Client: The target is a Velvet domain-containing protein from Xylariales.

Target sequence: MSGCSSKEGKGVQKHLQPDELGITKTRIRDRQFAATMVTVAVQPPTQVQAGAVMYPPLVISSDNNDAYDFFQVALVDSYGRVLEDQLYGTLSASGKSLDDRSVSRSSRNTLYSVFPDLIVSYAGVYALRITAIQMDYGSPDGAVAVIAASTTTSQIIVYDQSVATEIPSPDEQTLLRRLRRHGGFGVPRSPR

Starting minibinder: MIVEKKYAGKNGEPDELIEEKTFDSEEDAKKYMYEKVKESMMELYNNGYHDFVVKTDPDLKPDGYIKVYAKRRGSDEPFEPEYVFELKDEEQ

The predicted pose of the binder on its target:
Amino acid sequence: MSGCSSKEGKGVQKHLQPDELGITKTRIRDRQFAATMVTVAVQPPTQVQAGAVMYPPLVISSDNNDAYDFFQVALVDSYGRVLEDQLYGTLSASGKSLDDRSVSRSSRNTLYSVFPDLIVSYAGVYALRITAIQMDYGSPDGAVAVIAASTTTSQIIVYDQSVATEIPSPDEQTLLRRLRRHGGFGVPRSPR
Amino acid sequence: MIVEKKYAGKNGEPDELIEEKTFDSEEDAKKYMYEKVKESMMELYNNGYHDFVVKTDPDLKPDGYIKVYAKRRGSDEPFEPEYVFELKDEEQ
């Protein structure tokens, strides 16, 4: 009987390939700090029909100074487990500036990422987890993709039957109008 | 400088060139190369490949490369390269 009988994390290393033994590979690292600059600027709906495109669209805001390369969205259950093959649509996006016709009173350079067409296939209780990825090509270990920040949306209840379209908050409506007017974010129209 | 994007060859087959682009400077070539790596990772993620390994040297120079490996999360299969990006010097 081996001495490593009760460790839960041992399985993750069994997938290493021979070419990874002497060569640095990029690993995604979780960096859990309090001062994250990634914000859910528009929440997904609290309720949606399975198979229907989510409205409002998820919108993430971030600080340009944090230099995030892109964001990824995953579906998680109430235990925080990532669910594969149930979330569809545009699942990754880069931040873009809203300010082409600048009224530059803001000292902050905020970027926005819009996820316009998310669909969940099955009824259930979920949330969306968003991870911000930074690529560090100068790392001593080679190129590194780092989870530099993460955030999770409010709960989403997915039903088999149709549900009424939700109205974003006034602040969210204002942001969606600005993003739609800019034209470069692909903001969907409200269904109906 | 030349940046080549290739599908990684499987089972000993050669890599397959998808596109190439020529640049006047190494700096511009590397910027383009990093942007294409980012694009490929987003594409693979959208297509259900949620586990990645990216392999390169920390100081990328001509004749260097970046390989993007991907697989579906929870797969027992080994990581396989999906894309290869090469940086090449133009010789006279």

Consultant: Every structure and outcome discussed here is a computed prediction, with no measurement behind it.

Client: What does Y34I+K38N+D57S do to the starting design?

Consultant: Predicted binding is essentially unchanged. In the binder's first helix, I34 rests against target Y137 as the tyrosine did, while N38 keeps the lysine's contacts with target D69 and F70 and adds hydrogen bonds to D69 and Y137. Loop residue 57 gives up a marginal contact. The binder shifts, bringing its V37 against target Y137, but its M42 and N46 each lose a hydrogen bond to target S92. Gains and losses may cancel. The starting design remains the reference, the best design so far, on which each mutant is built.

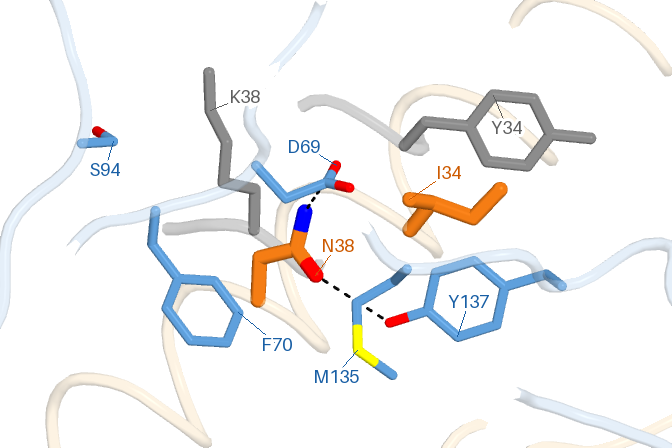
K38N and Y34I with target D69, F70, S94, M135 and Y137, showing old side chains in gray, new ones in orange and target residues in blue. In every panel, a dashed line is a polar contact in that particular model; the text counts only contacts that most of the models share.

Client: What about P78T, in a binder loop?

Consultant: It ranks about level with the reference and is not kept. Neither proline nor threonine makes lasting contact with the target. The pose moves and the salt bridge from binder R73 to target E84 disappears, at no evident cost.

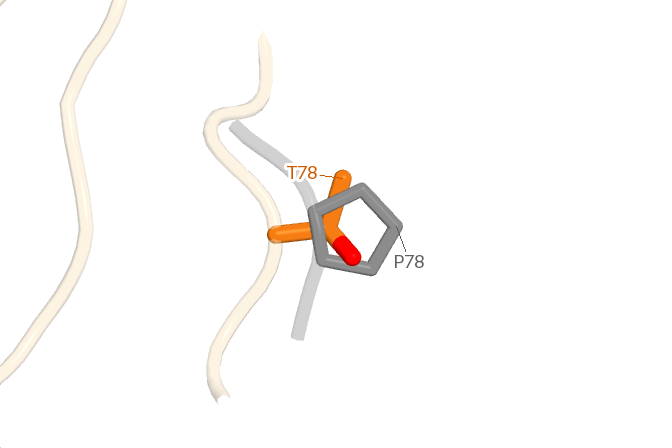
P78T, with the old binder laid onto the new pose and no target residue near enough to draw.

Client: And Y69E, in the fourth strand?

Consultant: The predicted effect is neutral, so Y69 stays. Neither side chain consistently reaches the target, which may explain why a charge can stand in for a ring. As the pose adjusts, binder Y45 loses its packing against target V73.

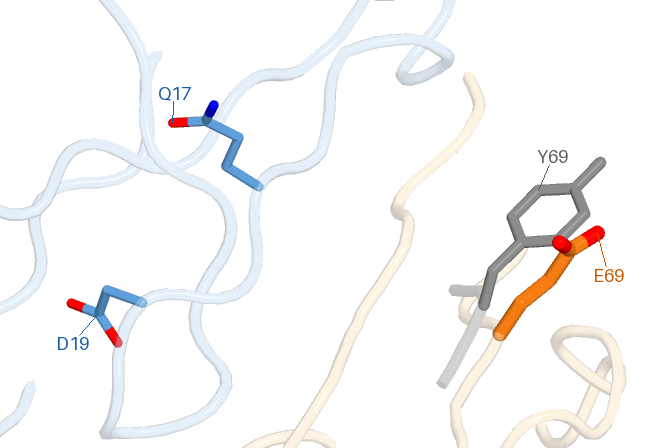
Y69E with target Q17 and D19.

Client: How does Y34W+V54T+R73A fare?

Consultant: It ranks lower and is dropped. In the reference, binder Y34 lies against target Y137, V54 in the third strand meets target M135 and A143, and loop residue R73 pairs with target E84. The mutant cannot be placed reliably, so its contacts are unknown. A bulkier ring, a hydroxyl in a nonpolar patch or the missing charge could each contribute.

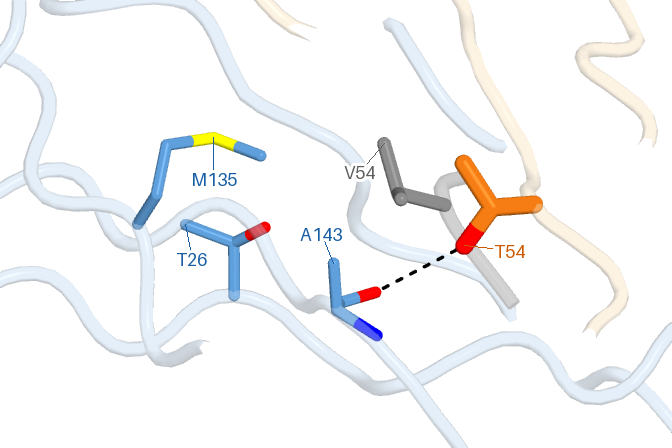
V54T with target T26, M135 and A143.

Client: What happens with N46S, in the first helix?

Consultant: Predicted binding stays about the same, and N46 is retained. Serine still hydrogen-bonds to the backbone of target L91 and S92, although asparagine's additional bond to S92 is lost, as is the one from the binder's M42 backbone. A smaller polar side chain seems sufficient to engage this target loop.

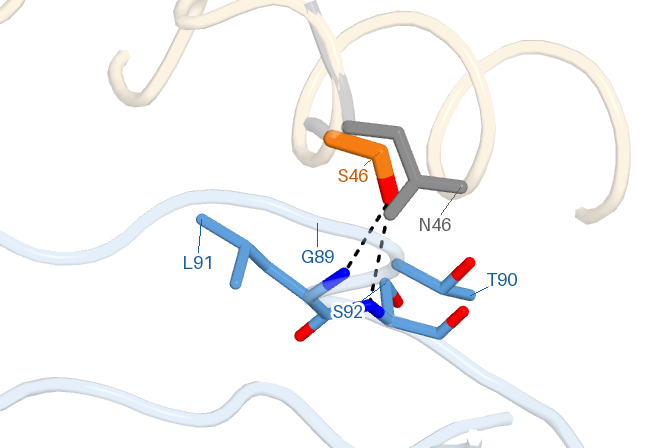
N46S with target G89, T90, L91 and S92.

Client: And M42N+Y45W+N46V, all in that helix?

Consultant: The predicted effect is strongly negative, with no dependable pose, so the reference stands. There, binder M42 covers target F70, S92 and A93, while binder Y45 fits against target Q72, V73 and L91 and hydrogen-bonds to the V73 backbone. The replacements make position 42 polar, exchange the tyrosine for a larger ring system and remove side-chain hydrogen bonding at 46. Their shares of the damage cannot be separated.

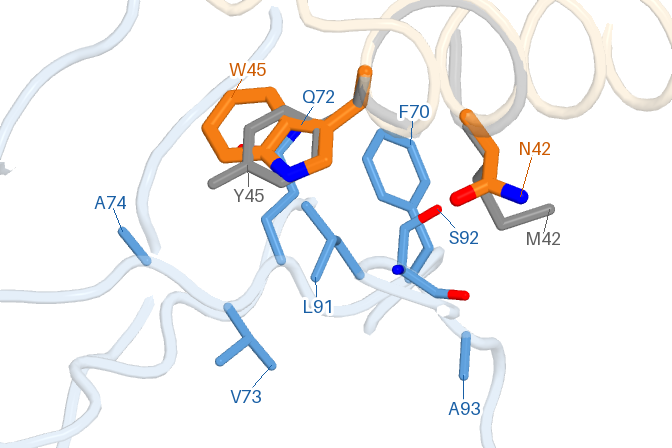
Y45W and M42N, laid onto the earlier design's pose, with target F70, Q72, V73, A74, L91, S92 and A93.

Client: What does Y34K do?

Consultant: This mutant is expected to be a stronger binder, and it becomes the reference. Lysine lies against target Y137, as tyrosine did. Its long carbon chain can cover the ring while its charge may attract the aromatic face, though that is an inference. The binder also resettles: its V54 gains target V144, while its T56 and P58 lose their packing with target A143 and P140, respectively.

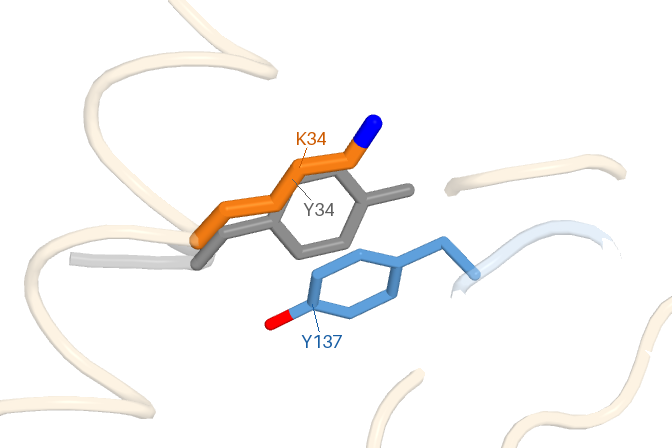
Y34K with target Y137.

Client: With K34 in place, how does Y45L+K71V+R73Y compare?

Consultant: It ranks far lower and is discarded. No trustworthy complex emerges, but leucine cannot supply the hydrogen bond from binder Y45 to the target V73 backbone, and tyrosine cannot reproduce the salt bridge from binder R73 to target E84. Binder K71, in the fourth strand, has no stable contact in this reference, making the other two replacements likelier causes.

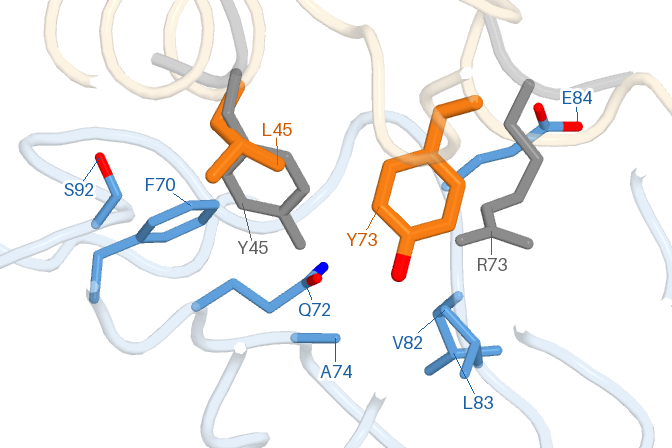
Y45L and R73Y with target F70, Q72, A74, V82, L83, E84 and S92.

Client: What about the loop replacement R72E?

Consultant: Predicted binding is effectively unchanged, and R72 stays. The arginine only grazes target D85, and glutamate finds no regular partner, so the position seems too peripheral for its charge to matter. The accompanying shift brings binder Y69 against target L16.

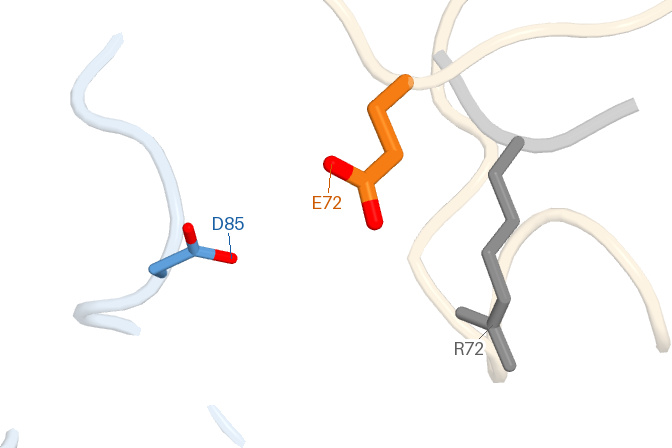
R72E with target D85.

Client: And Y45P?

Consultant: Predicted binding is reduced, so the tyrosine remains. Proline keeps contact with target L91 but loses target Q72 and V73, including the backbone hydrogen bond. In the altered pose, binder N46 also loses its bonds to target S92, and binder V54 leaves target V144. Proline lacks tyrosine's reach and hydroxyl, and it may distort the helix as well.

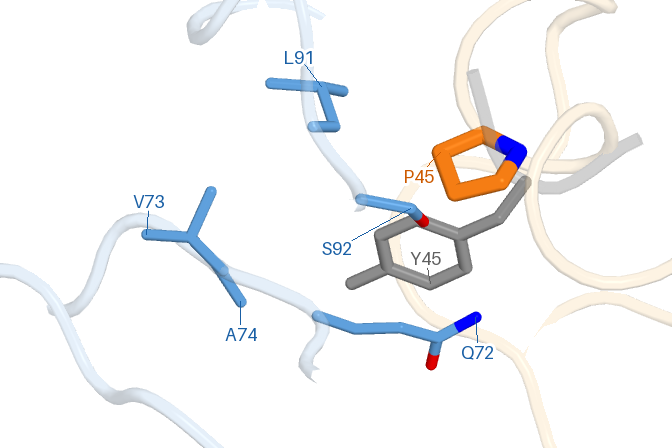
Y45P with target Q72, V73, A74, L91 and S92.

Client: How does R73D come out?

Consultant: It is expected to be a weaker binder and is not adopted. Aspartate still touches target E84, but the salt bridge is gone and two negative charges now sit together. Binder Y45 picks up target S92 without making up the difference. Since P78T loses the same bridge harmlessly, repulsion may matter more than the missing attraction.

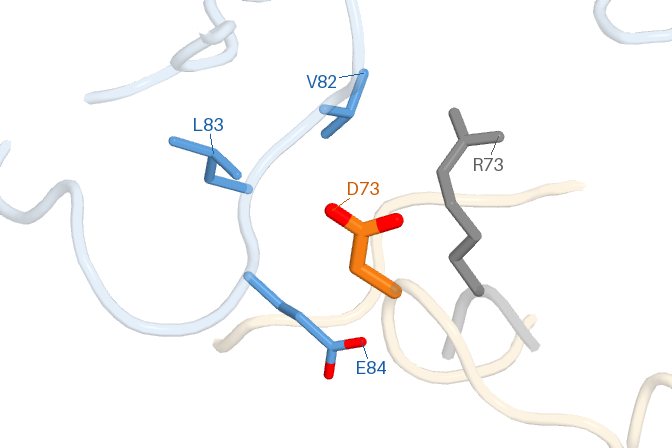
R73D with target V82, L83 and E84.

Client: What does K34L give?

Consultant: The predicted effect is sharply negative, and K34 stays. Where lysine rests on target Y137, the leucine mutant has no reliable placement at all. Leucine is shorter, branched and uncharged, which suggests that hydrophobic surface alone does not replace what lysine offers.

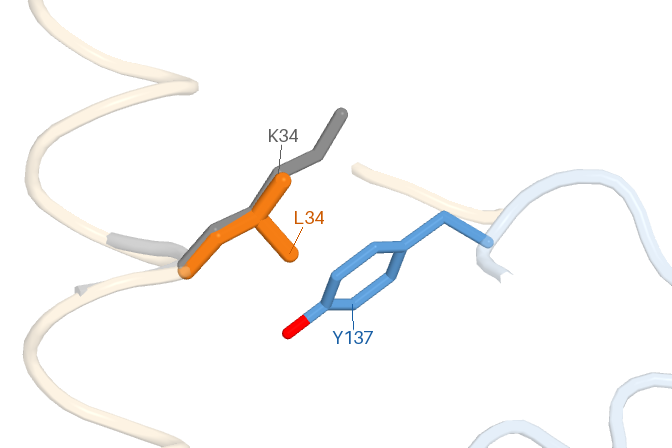
K34L, laid onto the earlier design's pose, with target Y137.

Client: And K34V?

Consultant: This mutant also ranks far lower and is set aside, its pose uncertain. Valine has even less reach toward target Y137 and is poorly suited to helices. Branching alone is an incomplete explanation, since isoleucine is tolerated in Y34I+K38N+D57S. That comparison is against tyrosine, however, and binder N38 there makes its own bond to target Y137.

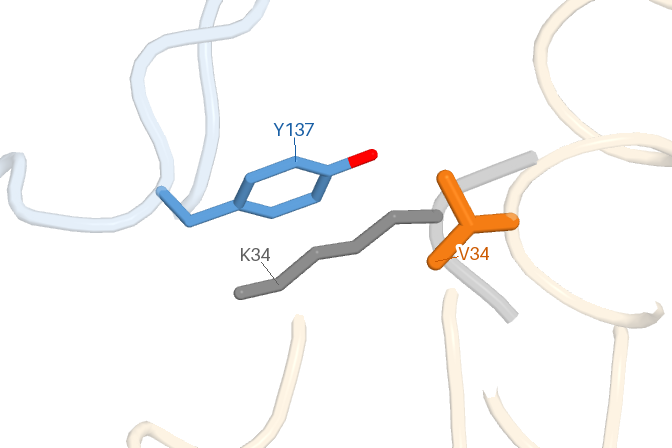
K34V with target Y137.

Client: What about I66E, in the fourth strand?

Consultant: Predicted binding is greatly reduced, so I66 is kept. The isoleucine joins binder K34 in packing against target Y137, whereas the glutamate mutant yields no credible arrangement. A carboxylate probably suits this aromatic neighbor poorly, and it might also disturb the binder's own fold.

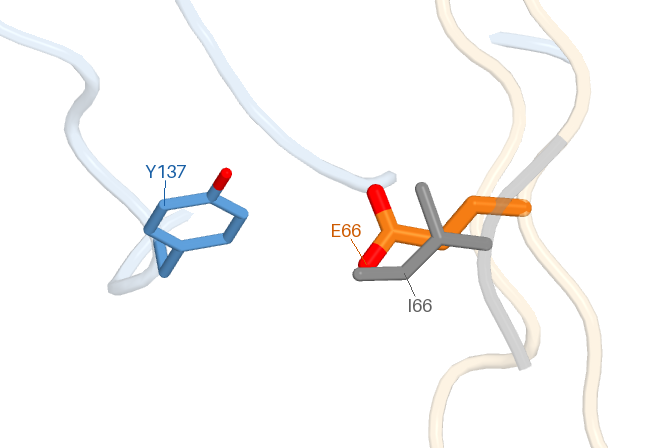
I66E with target Y137.

Client: How does M42L+Y45F+S75M fare?

Consultant: It is expected to be a much weaker binder and goes no further. Its contacts cannot be assigned with confidence. Phenylalanine lacks the hydroxyl with which binder Y45 bonds to the target V73 backbone, and leucine changes the shape presented to target F70, S92 and A93. Binder S75, in a loop, has no persistent contact. The hydroxyl is a plausible cause, but no mutant isolates it.

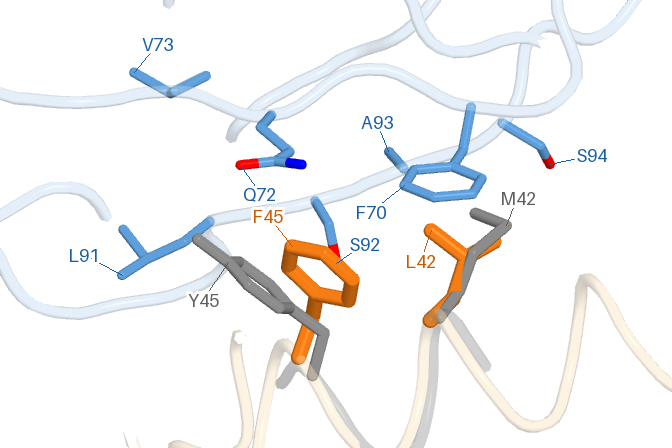
M42L and Y45F with target F70, Q72, V73, L91, S92, A93 and S94.

Client: And V37I+D51E+F79N?

Consultant: It ranks far below the reference, which stays. In a binder loop, F79 packs against target L21, whereas N79 merely brushes target Q17. Helix position 37 goes from skimming target M135 and Y137 to skimming only Y137, and strand position 51 has no firm contact either way. Binder V54 trades target V144 for A143, and binder N46 gains packing with target L91. Losing the aromatic contact may hurt, but these modest changes do not fully explain so large a drop.

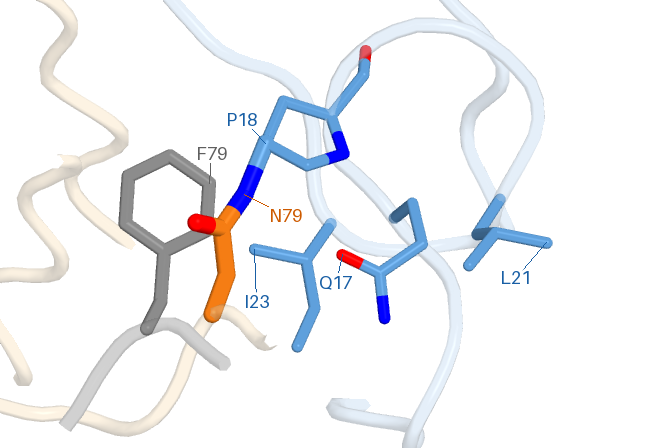
F79N with target Q17, P18, L21 and I23.

Client: What happens with K34R+F52L+P78A?

Consultant: Predicted binding is improved, and all three replacements enter the reference. The pose shifts, with R34 still against target Y137 and, like lysine, long and positively charged. In the third strand, L52 lightly touches target I23 as well as Q72, which the phenylalanine already grazed. A78 gives up proline's faint contact with target H15. Arginine's flat charged group may suit the tyrosine ring, but no single replacement can take the credit.

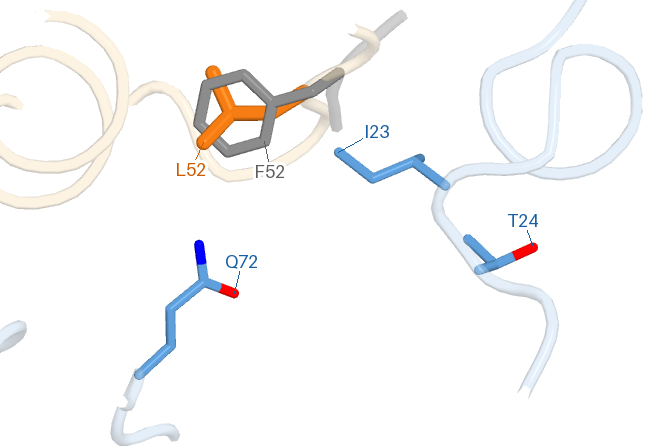
F52L with target I23, T24 and Q72.

Client: What does M42I do on that background?

Consultant: The predicted effect is positive, making this mutant the reference. Isoleucine keeps methionine's packing with target F70 and S92 but loses A93 and the backbone hydrogen bond to S92. As the binder moves, its Y45 gains packing with target S92, and its N46 settles against target T90 and S92, giving up one bond to S92 while keeping those to the target backbone. The more compact side chain may let the helix sit more snugly along this loop.

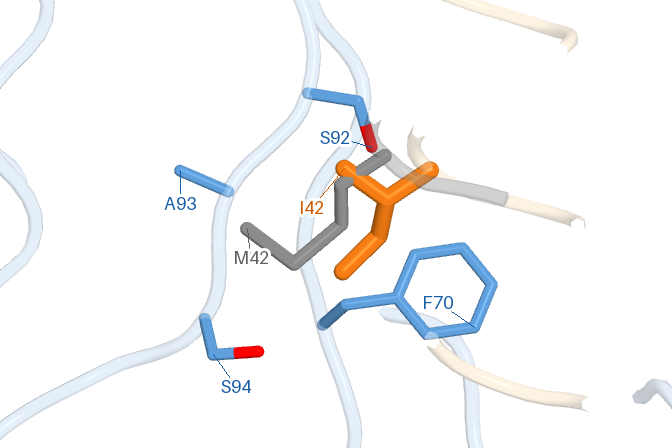
M42I with target F70, S92, A93 and S94.

Client: Which design is best overall?

Consultant: The one carrying Y34R+M42I+F52L+P78A relative to the start. It ranks far higher than the starting design, and its interface is predicted with confidence.

Final sequence: MIVEKKYAGKNGEPDELIEEKTFDSEEDAKKYMREKVKESMIELYNNGYHDLVVKTDPDLKPDGYIKVYAKRRGSDEAFEPEYVFELKDEEQ

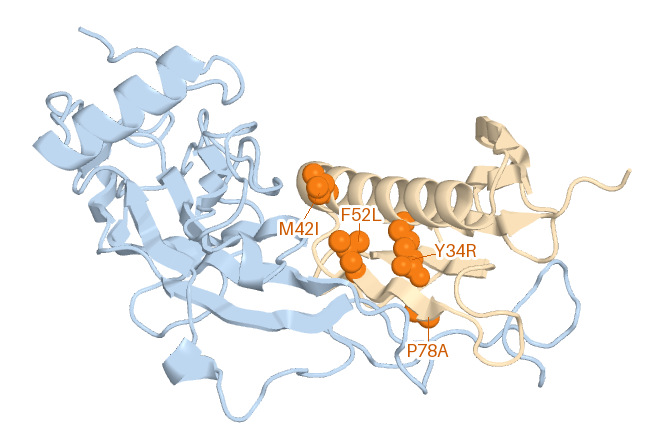
The whole final complex, with the target pale blue, the binder pale orange and side chains that differ from the start as orange spheres.

Client: So what does this target want from a binder?

Consultant: The predictions favor a helix that combines nonpolar packing with hydrogen bonds to the target backbone. Beside target Y137, they prefer a long, positive side chain at binder position 34, supported by hydrophobic I66. Binder K38, M41 and I42 cover target F70, with isoleucine preferred to methionine at 42. Tyrosine at binder position 45 reaches the backbone of target V73, and a small polar residue at 46, asparagine or serine, engages that of target L91 and S92.

Beyond the helix, binder V54 packs against target M135 and V144, and the backbones of binder V54 and T56 pair with target V144 and G142. Binder H50 and positively charged R73 meet target E84. Binder K55, Y69 and E80 add contacts with target D141 to A143, L16 and H15, respectively.

The predictions argue against leucine or valine at binder position 34, proline at 45, and acidic residues at 66 or 73. Every mutant that replaces Y45 ranks lower, as does the one that replaces F79, although most of that evidence comes from combined replacements. Binder positions 69, 72 and 78 appear more forgiving, at least in the designs where they are varied.